# Editing a helical minibinder against a MucR family regulator

The target is a MucR family transcriptional regulator from Alphaproteobacteria, and the sequence shown may be one domain of it. Its binding site combines a largely hydrophobic face on the N-terminal helices with a patch rich in arginine and lysine further along the chain.

Target sequence: MEQKSEITDMVVEIVSAYVGNNAVSPNDVPSLIQSIYGALNGLSNAATAEPAQPQTPAVSVKKSISDEYIVCLEDGRKFKSLKRHLRTKYNMSPEDYRAKWNLPKDYPMVAPSYAAARSDLAKQMGLGQGGRQKPSPARATRRKAAQ

The binder has 67 residues and lays two helices across this site.

Starting design: NNSAYEERRKRLRAIKKYVEKLIKEYEMDLFMLEEDDDDGNADEIKEIREYLEIYRALYKKLEKKLQ

Predicted structure:
Amino acid sequence: MEQKSEITDMVVEIVSAYVGNNAVSPNDVPSLIQSIYGALNGLSNAATAEPAQPQTPAVSVKKSISDEYIVCLEDGRKFKSLKRHLRTKYNMSPEDYRAKWNLPKDYPMVAPSYAAARSDLAKQMGLGQGGRQKPSPARATRRKAAQ
Amino acid sequence: NNSAYEERRKRLRAIKKYVEKLIKEYEMDLFMLEEDDDDGNADEIKEIREYLEIYRALYKKLEKKLQ
Repeated sequence: MEQKSEITDMVVEIVSAYVGNNAVSPNDVPSLIQSIYGALNGLSNAATAEPAQPQTPAVSVKKSISDEYIVCLEDGRKFKSLKRHLRTKYNMSPEDYRAKWNLPKDYPMVAPSYAAARSDLAKQMGLGQGGRQKPSPARATRRKAAQ
Repeated sequence: NNSAYEERRKRLRAIKKYVEKLIKEYEMDLFMLEEDDDDGNADEIKEIREYLEIYRALYKKLEKKLQ
């Protein structure tokens, strides 16, 4: 059968029809998409949608956090944004994840260095809006301005 | 029913606005992850690209419904 574009086209058609005919909150749209996407893939991947019982974490909780990435306790994979991964693959909120693994309330959902870089980029785009000119050479200090 | 029609359009506009926000957030994340050029980002990049395609197409569908 064809590639993922066929599945994504079906997801879009179903979601579009569903939100047009049913009262869906905007916040629920990502969850709806995941549910349909998983169902369309799930005839071949049904086992991955079966969060049955408590499992041991893929790595220890302490080892799951680093400055540059967070390791998902569900699957052992590294992510800059664990929050996005949990929503898209597991349809799981940060609170559900913390409760499942008995994590502290301040357990990070985004790698610290990534969160900082993302915030800086957003400020540049949001605060500098409309092509605000600024000298970029000053930011490239590797240039050995001591010259 | 005009009231139901107006409530549906209001709901669809809210969904479209939210989808647009998600598209912008995903585009920023994709830009950052691709700039990093780290093999460890490959799974995350693939996941983002899949959903970005879905959100962009959904956005267009919503626009057509609201014309």

All structures here are computed, and every outcome comes from assessing a modelled interface, with nothing measured experimentally.

On binder helix 1, R8, R11, L12, I15 and Y18 meet the target between V19 and P30, while M28, D29, F31 and M32 lie around target R118 and L121. Helix 2 runs back from target R77 and R84 toward V12 and S16. This is our first working design, and each variant is built on and compared with the working design of the moment.

## L12I + L58I

L12I + L58I is computed to be unfavorable. On helix 1, binder L12 rests against target V19, whereas isoleucine meets G20. On helix 2, position 58 keeps target V15 but trades S16 for V12 and I33. Those new hydrophobic neighbors do not obviously explain a loss. Isoleucine branches closer to the backbone and may fit one or both helical positions less comfortably. Both leucines stay.

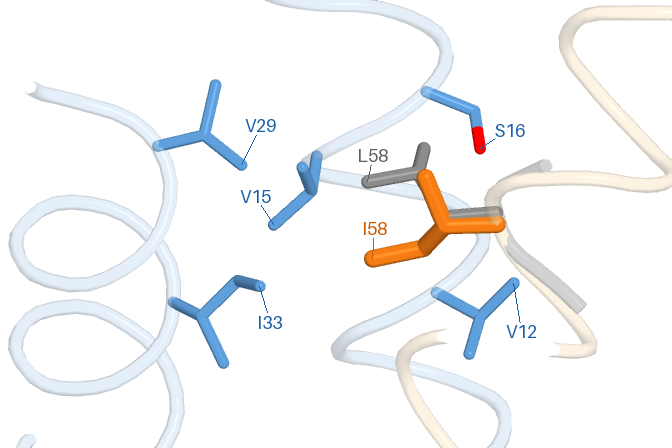
Binder L58I is shown among target V12, V15, S16 and I33, with the old side chain gray, the new one orange and the target residues blue. Here and below, any dashes link polar atoms that lie close in one sampled model; the description keeps to bonds found in a majority of the models.

## I15V + L62H

The computed effect of I15V + L62H is unfavorable. Binder I15 spans target V19, P26 and V29, and valine, one carbon smaller, loses P26. Near the end of helix 2, L62 only grazes target V19, while histidine settles against S16. Binder L12, A57 and K65 also lose packing, so the cost may come from a general loosening of the fit. Neither edit is kept.

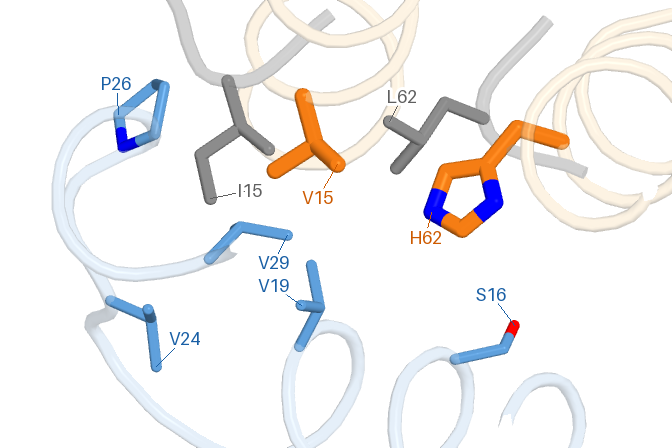
Binder I15V and L62H appear with target S16, V19, P26 and V29.

## R11K + I54L

Together, R11K + I54L are computed to be unfavorable. Binder R11 hydrogen-bonds to the target backbone at V19 and N22 and lies against A23. Lysine keeps the charge but lacks the broad guanidinium group, and it merely brushes A23. On helix 2, leucine at 54 retains target T8, V12, I33 and Y37 but loses V11. Binder R8 also loses its hydrogen bond and Y51 its contact with target I33. Either edit could be responsible, and both are dropped.

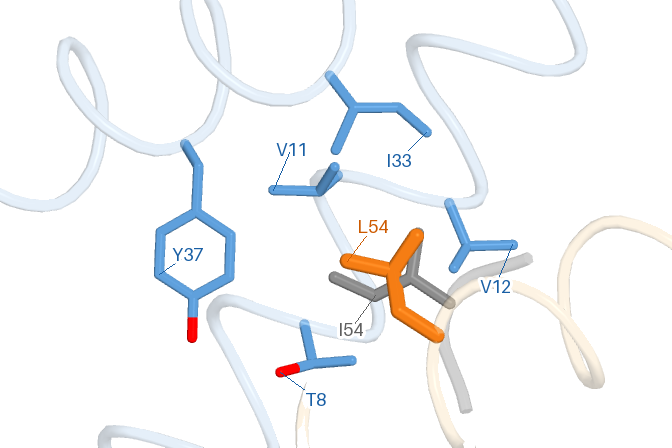
Binder I54L is drawn with target T8, V11, V12, I33 and Y37.

## R8I + D29R

R8I + D29R comes out strongly unfavorable in the computation. The variant cannot be placed reliably on the target, so only the old contacts can guide us. Binder R8 hydrogen-bonds to the backbone of target G20, which an isoleucine side chain cannot do. Binder D29 forms salt bridges with target R84 and R118 and a hydrogen bond with Y114. Putting an arginine between two others would plausibly cause repulsion, though its share of the loss is unknown. The working design stands.

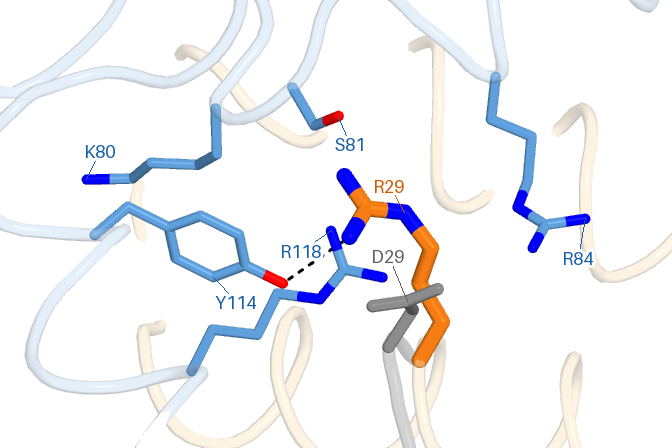
The site of binder D29R is shown with target K80, R84, Y114 and R118.

## E25D + E50L

E25D + E50L is computed to be favorable. On helix 1, E25 hardly engages target R118, but D25 forms both a salt bridge and a backbone hydrogen bond with it. On helix 2, E50 skims target K4 and Y37, whereas leucine packs against Y37, a natural partner for a nonpolar side chain. The pair gains even though binder R11 loses its bond to target V19 and binder I54 comes away from Y37. Both edits enter the working design, with the credit undivided.

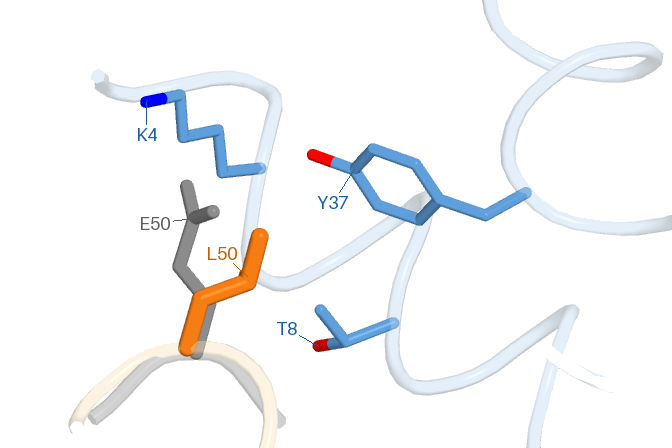
Binder E50L is seen beside target K4, T8 and Y37.

## M28E + L58I

For M28E + L58I, the computed result is strongly unfavorable. M28, on binder helix 1, lies across target R118, L121 and A122. Glutamate exchanges that packing for a salt bridge to R118, while binder D25 loses its own bridge and D29 its packing on the same arginine. Another acid here may simply compete for a partner and leave hydrophobic surface uncovered. Binder I58 again gives up target S16 for V12 and I33 and may add to the cost. Neither edit goes forward.

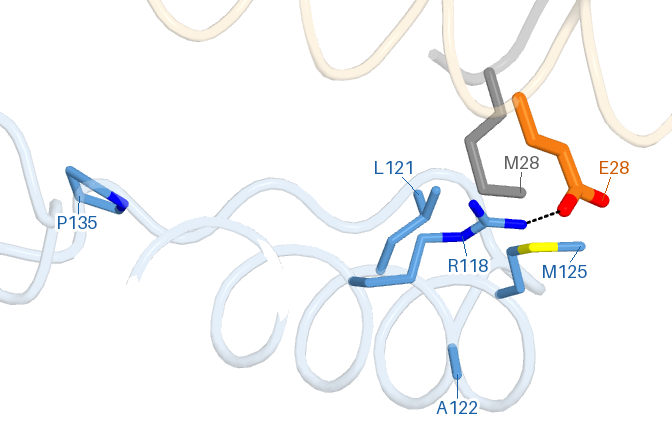
Binder M28E is shown with target R118, L121, A122 and M125.

## D25E + F31K

D25E + F31K is computed to be roughly neutral. Restoring glutamate at 25 removes the salt bridge and hydrogen bond to target R118. Further along helix 1, F31 touches target L121 and P135, while lysine finds no lasting partner. Binder R11 regains its bond to target V19, which may compensate somewhat. The contacts of D25 and F31 appear dispensable, but with no gain the working design keeps both residues.

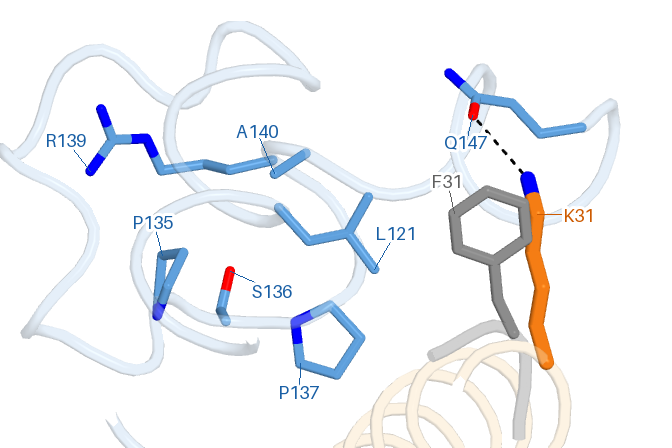
Binder F31K appears with target L121, P135, P137 and R139.

## R11A + D38E

The pair R11A + D38E is computed to be unfavorable. In the working design, binder R11 lies against target A23, and alanine holds no contact at all. Position 38, in the binder's loop, has no consistent target partner as either acid. That makes the missing arginine the likelier cause, although an effect on the loop is possible. Binder I15 picks up target V24, but the variant is set aside.

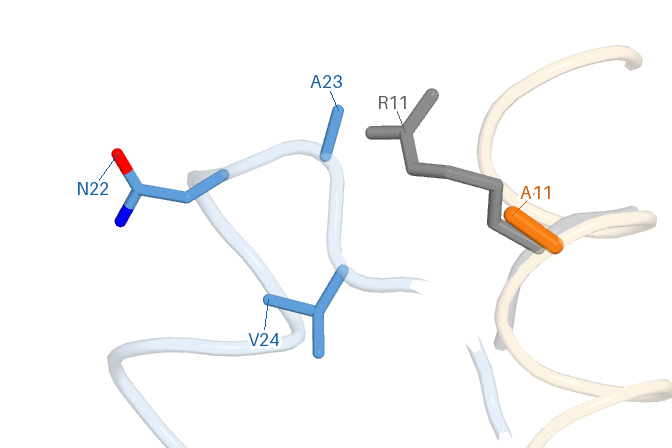
Binder R11A is drawn next to target N22, A23 and V24.

## R8H + L50I

With R8H + L50I, the computed change is unfavorable. Histidine at binder position 8 preserves both the packing and the hydrogen bond at target G20, and isoleucine at 50 still meets target Y37. Binder I15 and I54 even gain contacts, with target V24 and V12 respectively. The contacts do not explain this result. R8 and L50 remain.

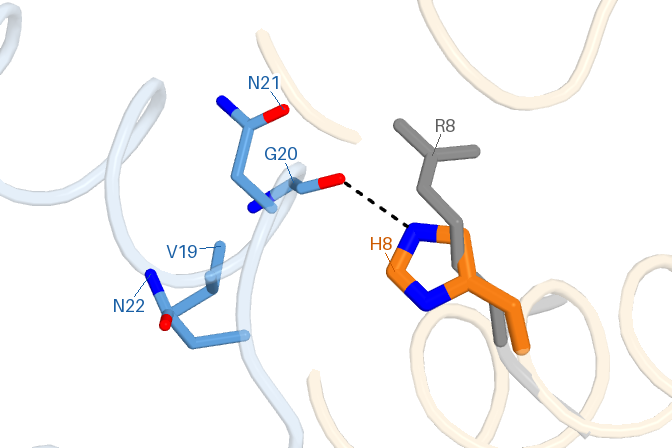
Binder R8H is shown alongside target V19, G20, N21 and N22.

## I15Y + D29W

I15Y + D29W is computed to be strongly unfavorable, and no trustworthy arrangement of the complex emerges. Both edits put large rings on binder helix 1. Tyrosine may overfill the space that I15 occupies among target V19, P26 and V29. Tryptophan cannot reproduce the salt bridges from D29 to target R84 and R118. Either could disrupt the fit, and both are discarded.

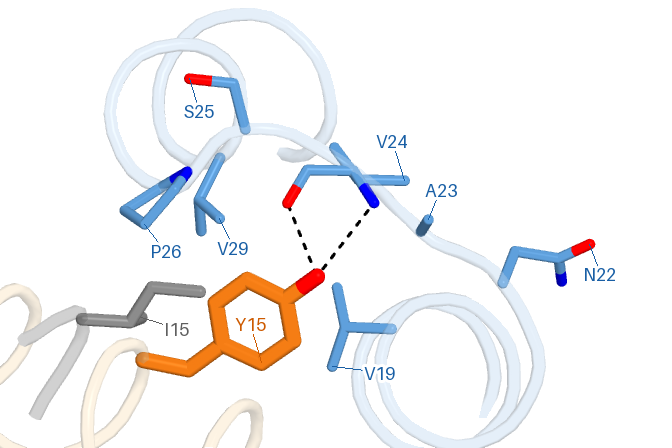
The site of binder I15Y is drawn with target V19, V24, P26 and V29.

## F31K + L50E

Computation finds F31K + L50E unfavorable. Binder K31 again loses target L121 and P135. Glutamate at 50 hydrogen-bonds to target Y37 in place of leucine's packing, while binder I54 returns to Y37 and R11 to target V19. Since F31K is tolerated alongside D25E, losing the leucine is the more probable cause, which suggests that Y37 is better served by a nonpolar neighbor here. The working design keeps F31 and L50.

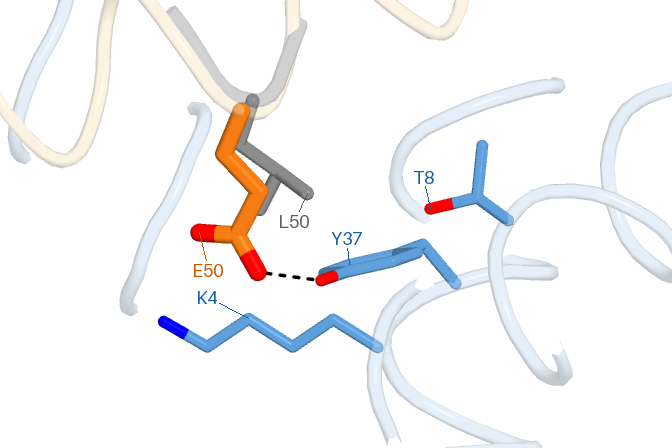
Binder L50E appears with target K4, T8 and Y37.

## E35Q + Y51R

E35Q + Y51R has an unfavorable computed effect. Y51, on binder helix 2, packs between target I33 and T88 and hydrogen-bonds to the T88 backbone, linking the two parts of the site. Arginine makes only glancing contacts with target P30, I33, Q34, R87 and T88, so a flexible, charged chain seems a poor substitute for the ring. Late in helix 1, E35Q also loses a contact with target P137. Neither edit is retained.

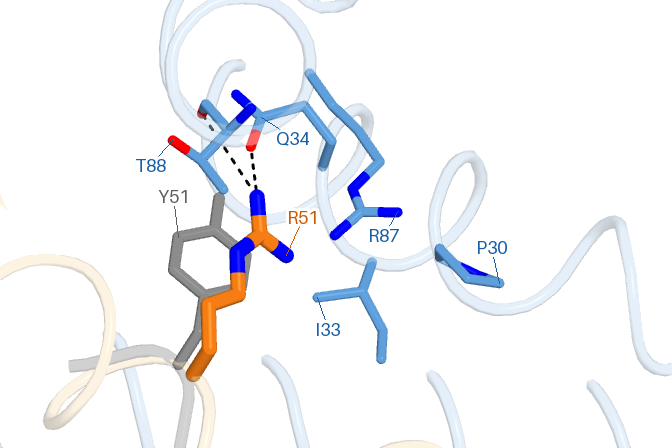
Binder R51 of the Y51R edit is shown among target P30, I33, Q34, R87 and T88.

## Y18L + E35I

The variant Y18L + E35I is computed to be unfavorable. On helix 1, Y18 covers target P26, N27 and P30, while leucine reaches only P26. Aromatic rings sit well against prolines, so that lost coverage could matter. Isoleucine at 35 also gives up target P137 and just grazes R139. Because this variant and the previous one both remove E35, its contribution cannot be excluded. The working design is unchanged.

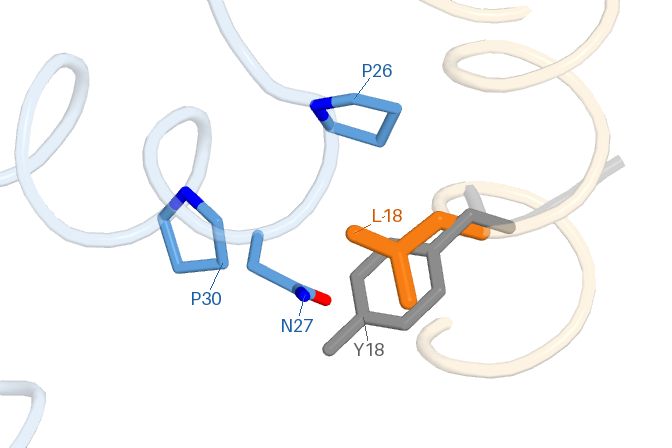
Binder Y18L is seen against target P26, N27 and P30.

## L50A + L58I

The computed outcome of L50A + L58I is strongly unfavorable, and the binder's placement is too uncertain to read new contacts. Alanine at 50 is probably too short to cover target Y37, and the edit at 58 alters the side chain resting on target V15 and S16. Helix 2 may thus be weakened at two points at once. Every variant containing L58I fares worse, though always with a second edit present. Both leucines are kept.

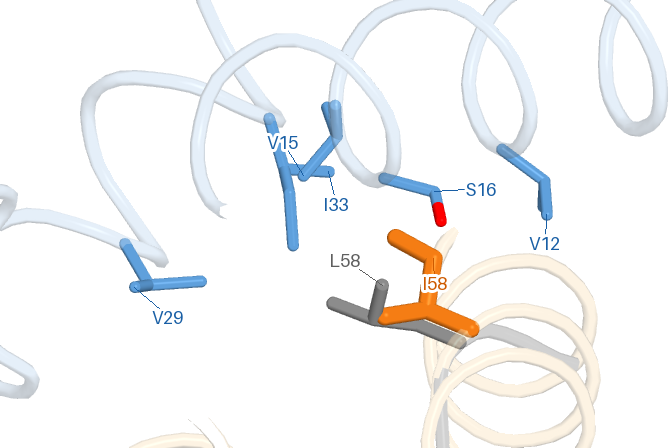
The site of binder L58I is shown with target V12, V15, S16, V29 and I33.

## Y51W + A57L

Y51W + A57L is computed to be favorable. Tryptophan at 51 keeps target I33 and T88 and adds Q34, giving up tyrosine's hydrogen bond. Further along helix 2, leucine at 57 meets target V12, as alanine does, but with a larger side chain. Binder R11 also recovers its bond to the target V19 backbone. Fuller nonpolar coverage is a plausible explanation, though the two edits cannot be separated. Both join the working design.

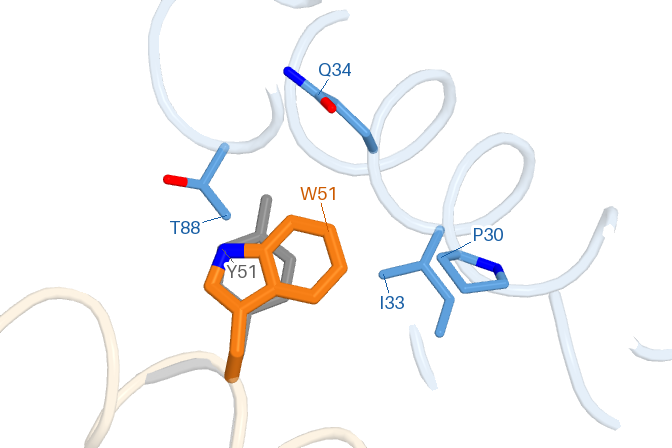
Binder Y51W is drawn with target P30, I33, Q34 and T88.

## R11Y + D29L

In the computation, R11Y + D29L is strongly unfavorable, leaving no dependable model of the complex. Tyrosine is unlikely to match the hydrogen bonds from binder R11 to the target backbone at V19 and N22. Leucine at 29 offers no charge to target R84 and R118 and no side-chain hydrogen bond to Y114. All three variants that replace D29 lose a reliable placement, which points to the carboxylate, although each carries another edit. Neither change is adopted.

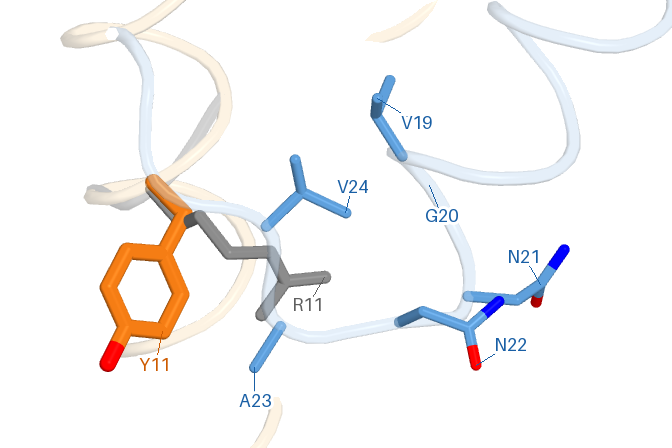
Binder R11Y is shown near target V19, G20, N22 and A23, with the variant laid onto the earlier design's pose.

## The design carrying E25D + E50L + Y51W + A57L

The best design overall carries E25D + E50L + Y51W + A57L. It is computed to be much more favorable than the start, and its interface is predicted with confidence.

Final design: NNSAYEERRKRLRAIKKYVEKLIKDYEMDLFMLEEDDDDGNADEIKEIRLWLEIYRLLYKKLEKKLQ

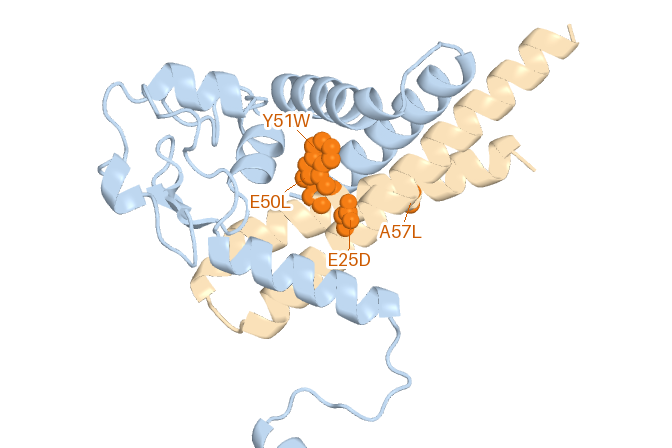
The whole final complex is shown with the target pale blue, the binder pale orange and the side chains that differ from the start as orange spheres.

## What this target wants from a binder

At the basic patch, the predictions favor an aspartate at binder position 29, between target R84 and R118, with nonpolar M28 beside it covering target L121 and A122. Binder positions 25 and 31 seem more forgiving. Earlier on helix 1, they favor arginines at 8 and 11 to reach the target backbone, isoleucine at 15 against target V19, P26 and V29, and an aromatic ring at 18 over the target's prolines.

On helix 2, the predicted preference is for well-fitted hydrophobic side chains: leucine at 50 against target Y37, a large aromatic at 51 between target I33 and T88, isoleucine at 54, and leucines at 57 and 58 along target V12, V15 and S16.

Because the edits come in pairs, these individual preferences remain inferences. Taken together, the predictions argue against removing the acid at 29, putting charges at 28, 50 or 51, shrinking the packing residues, or treating leucine and isoleucine as interchangeable.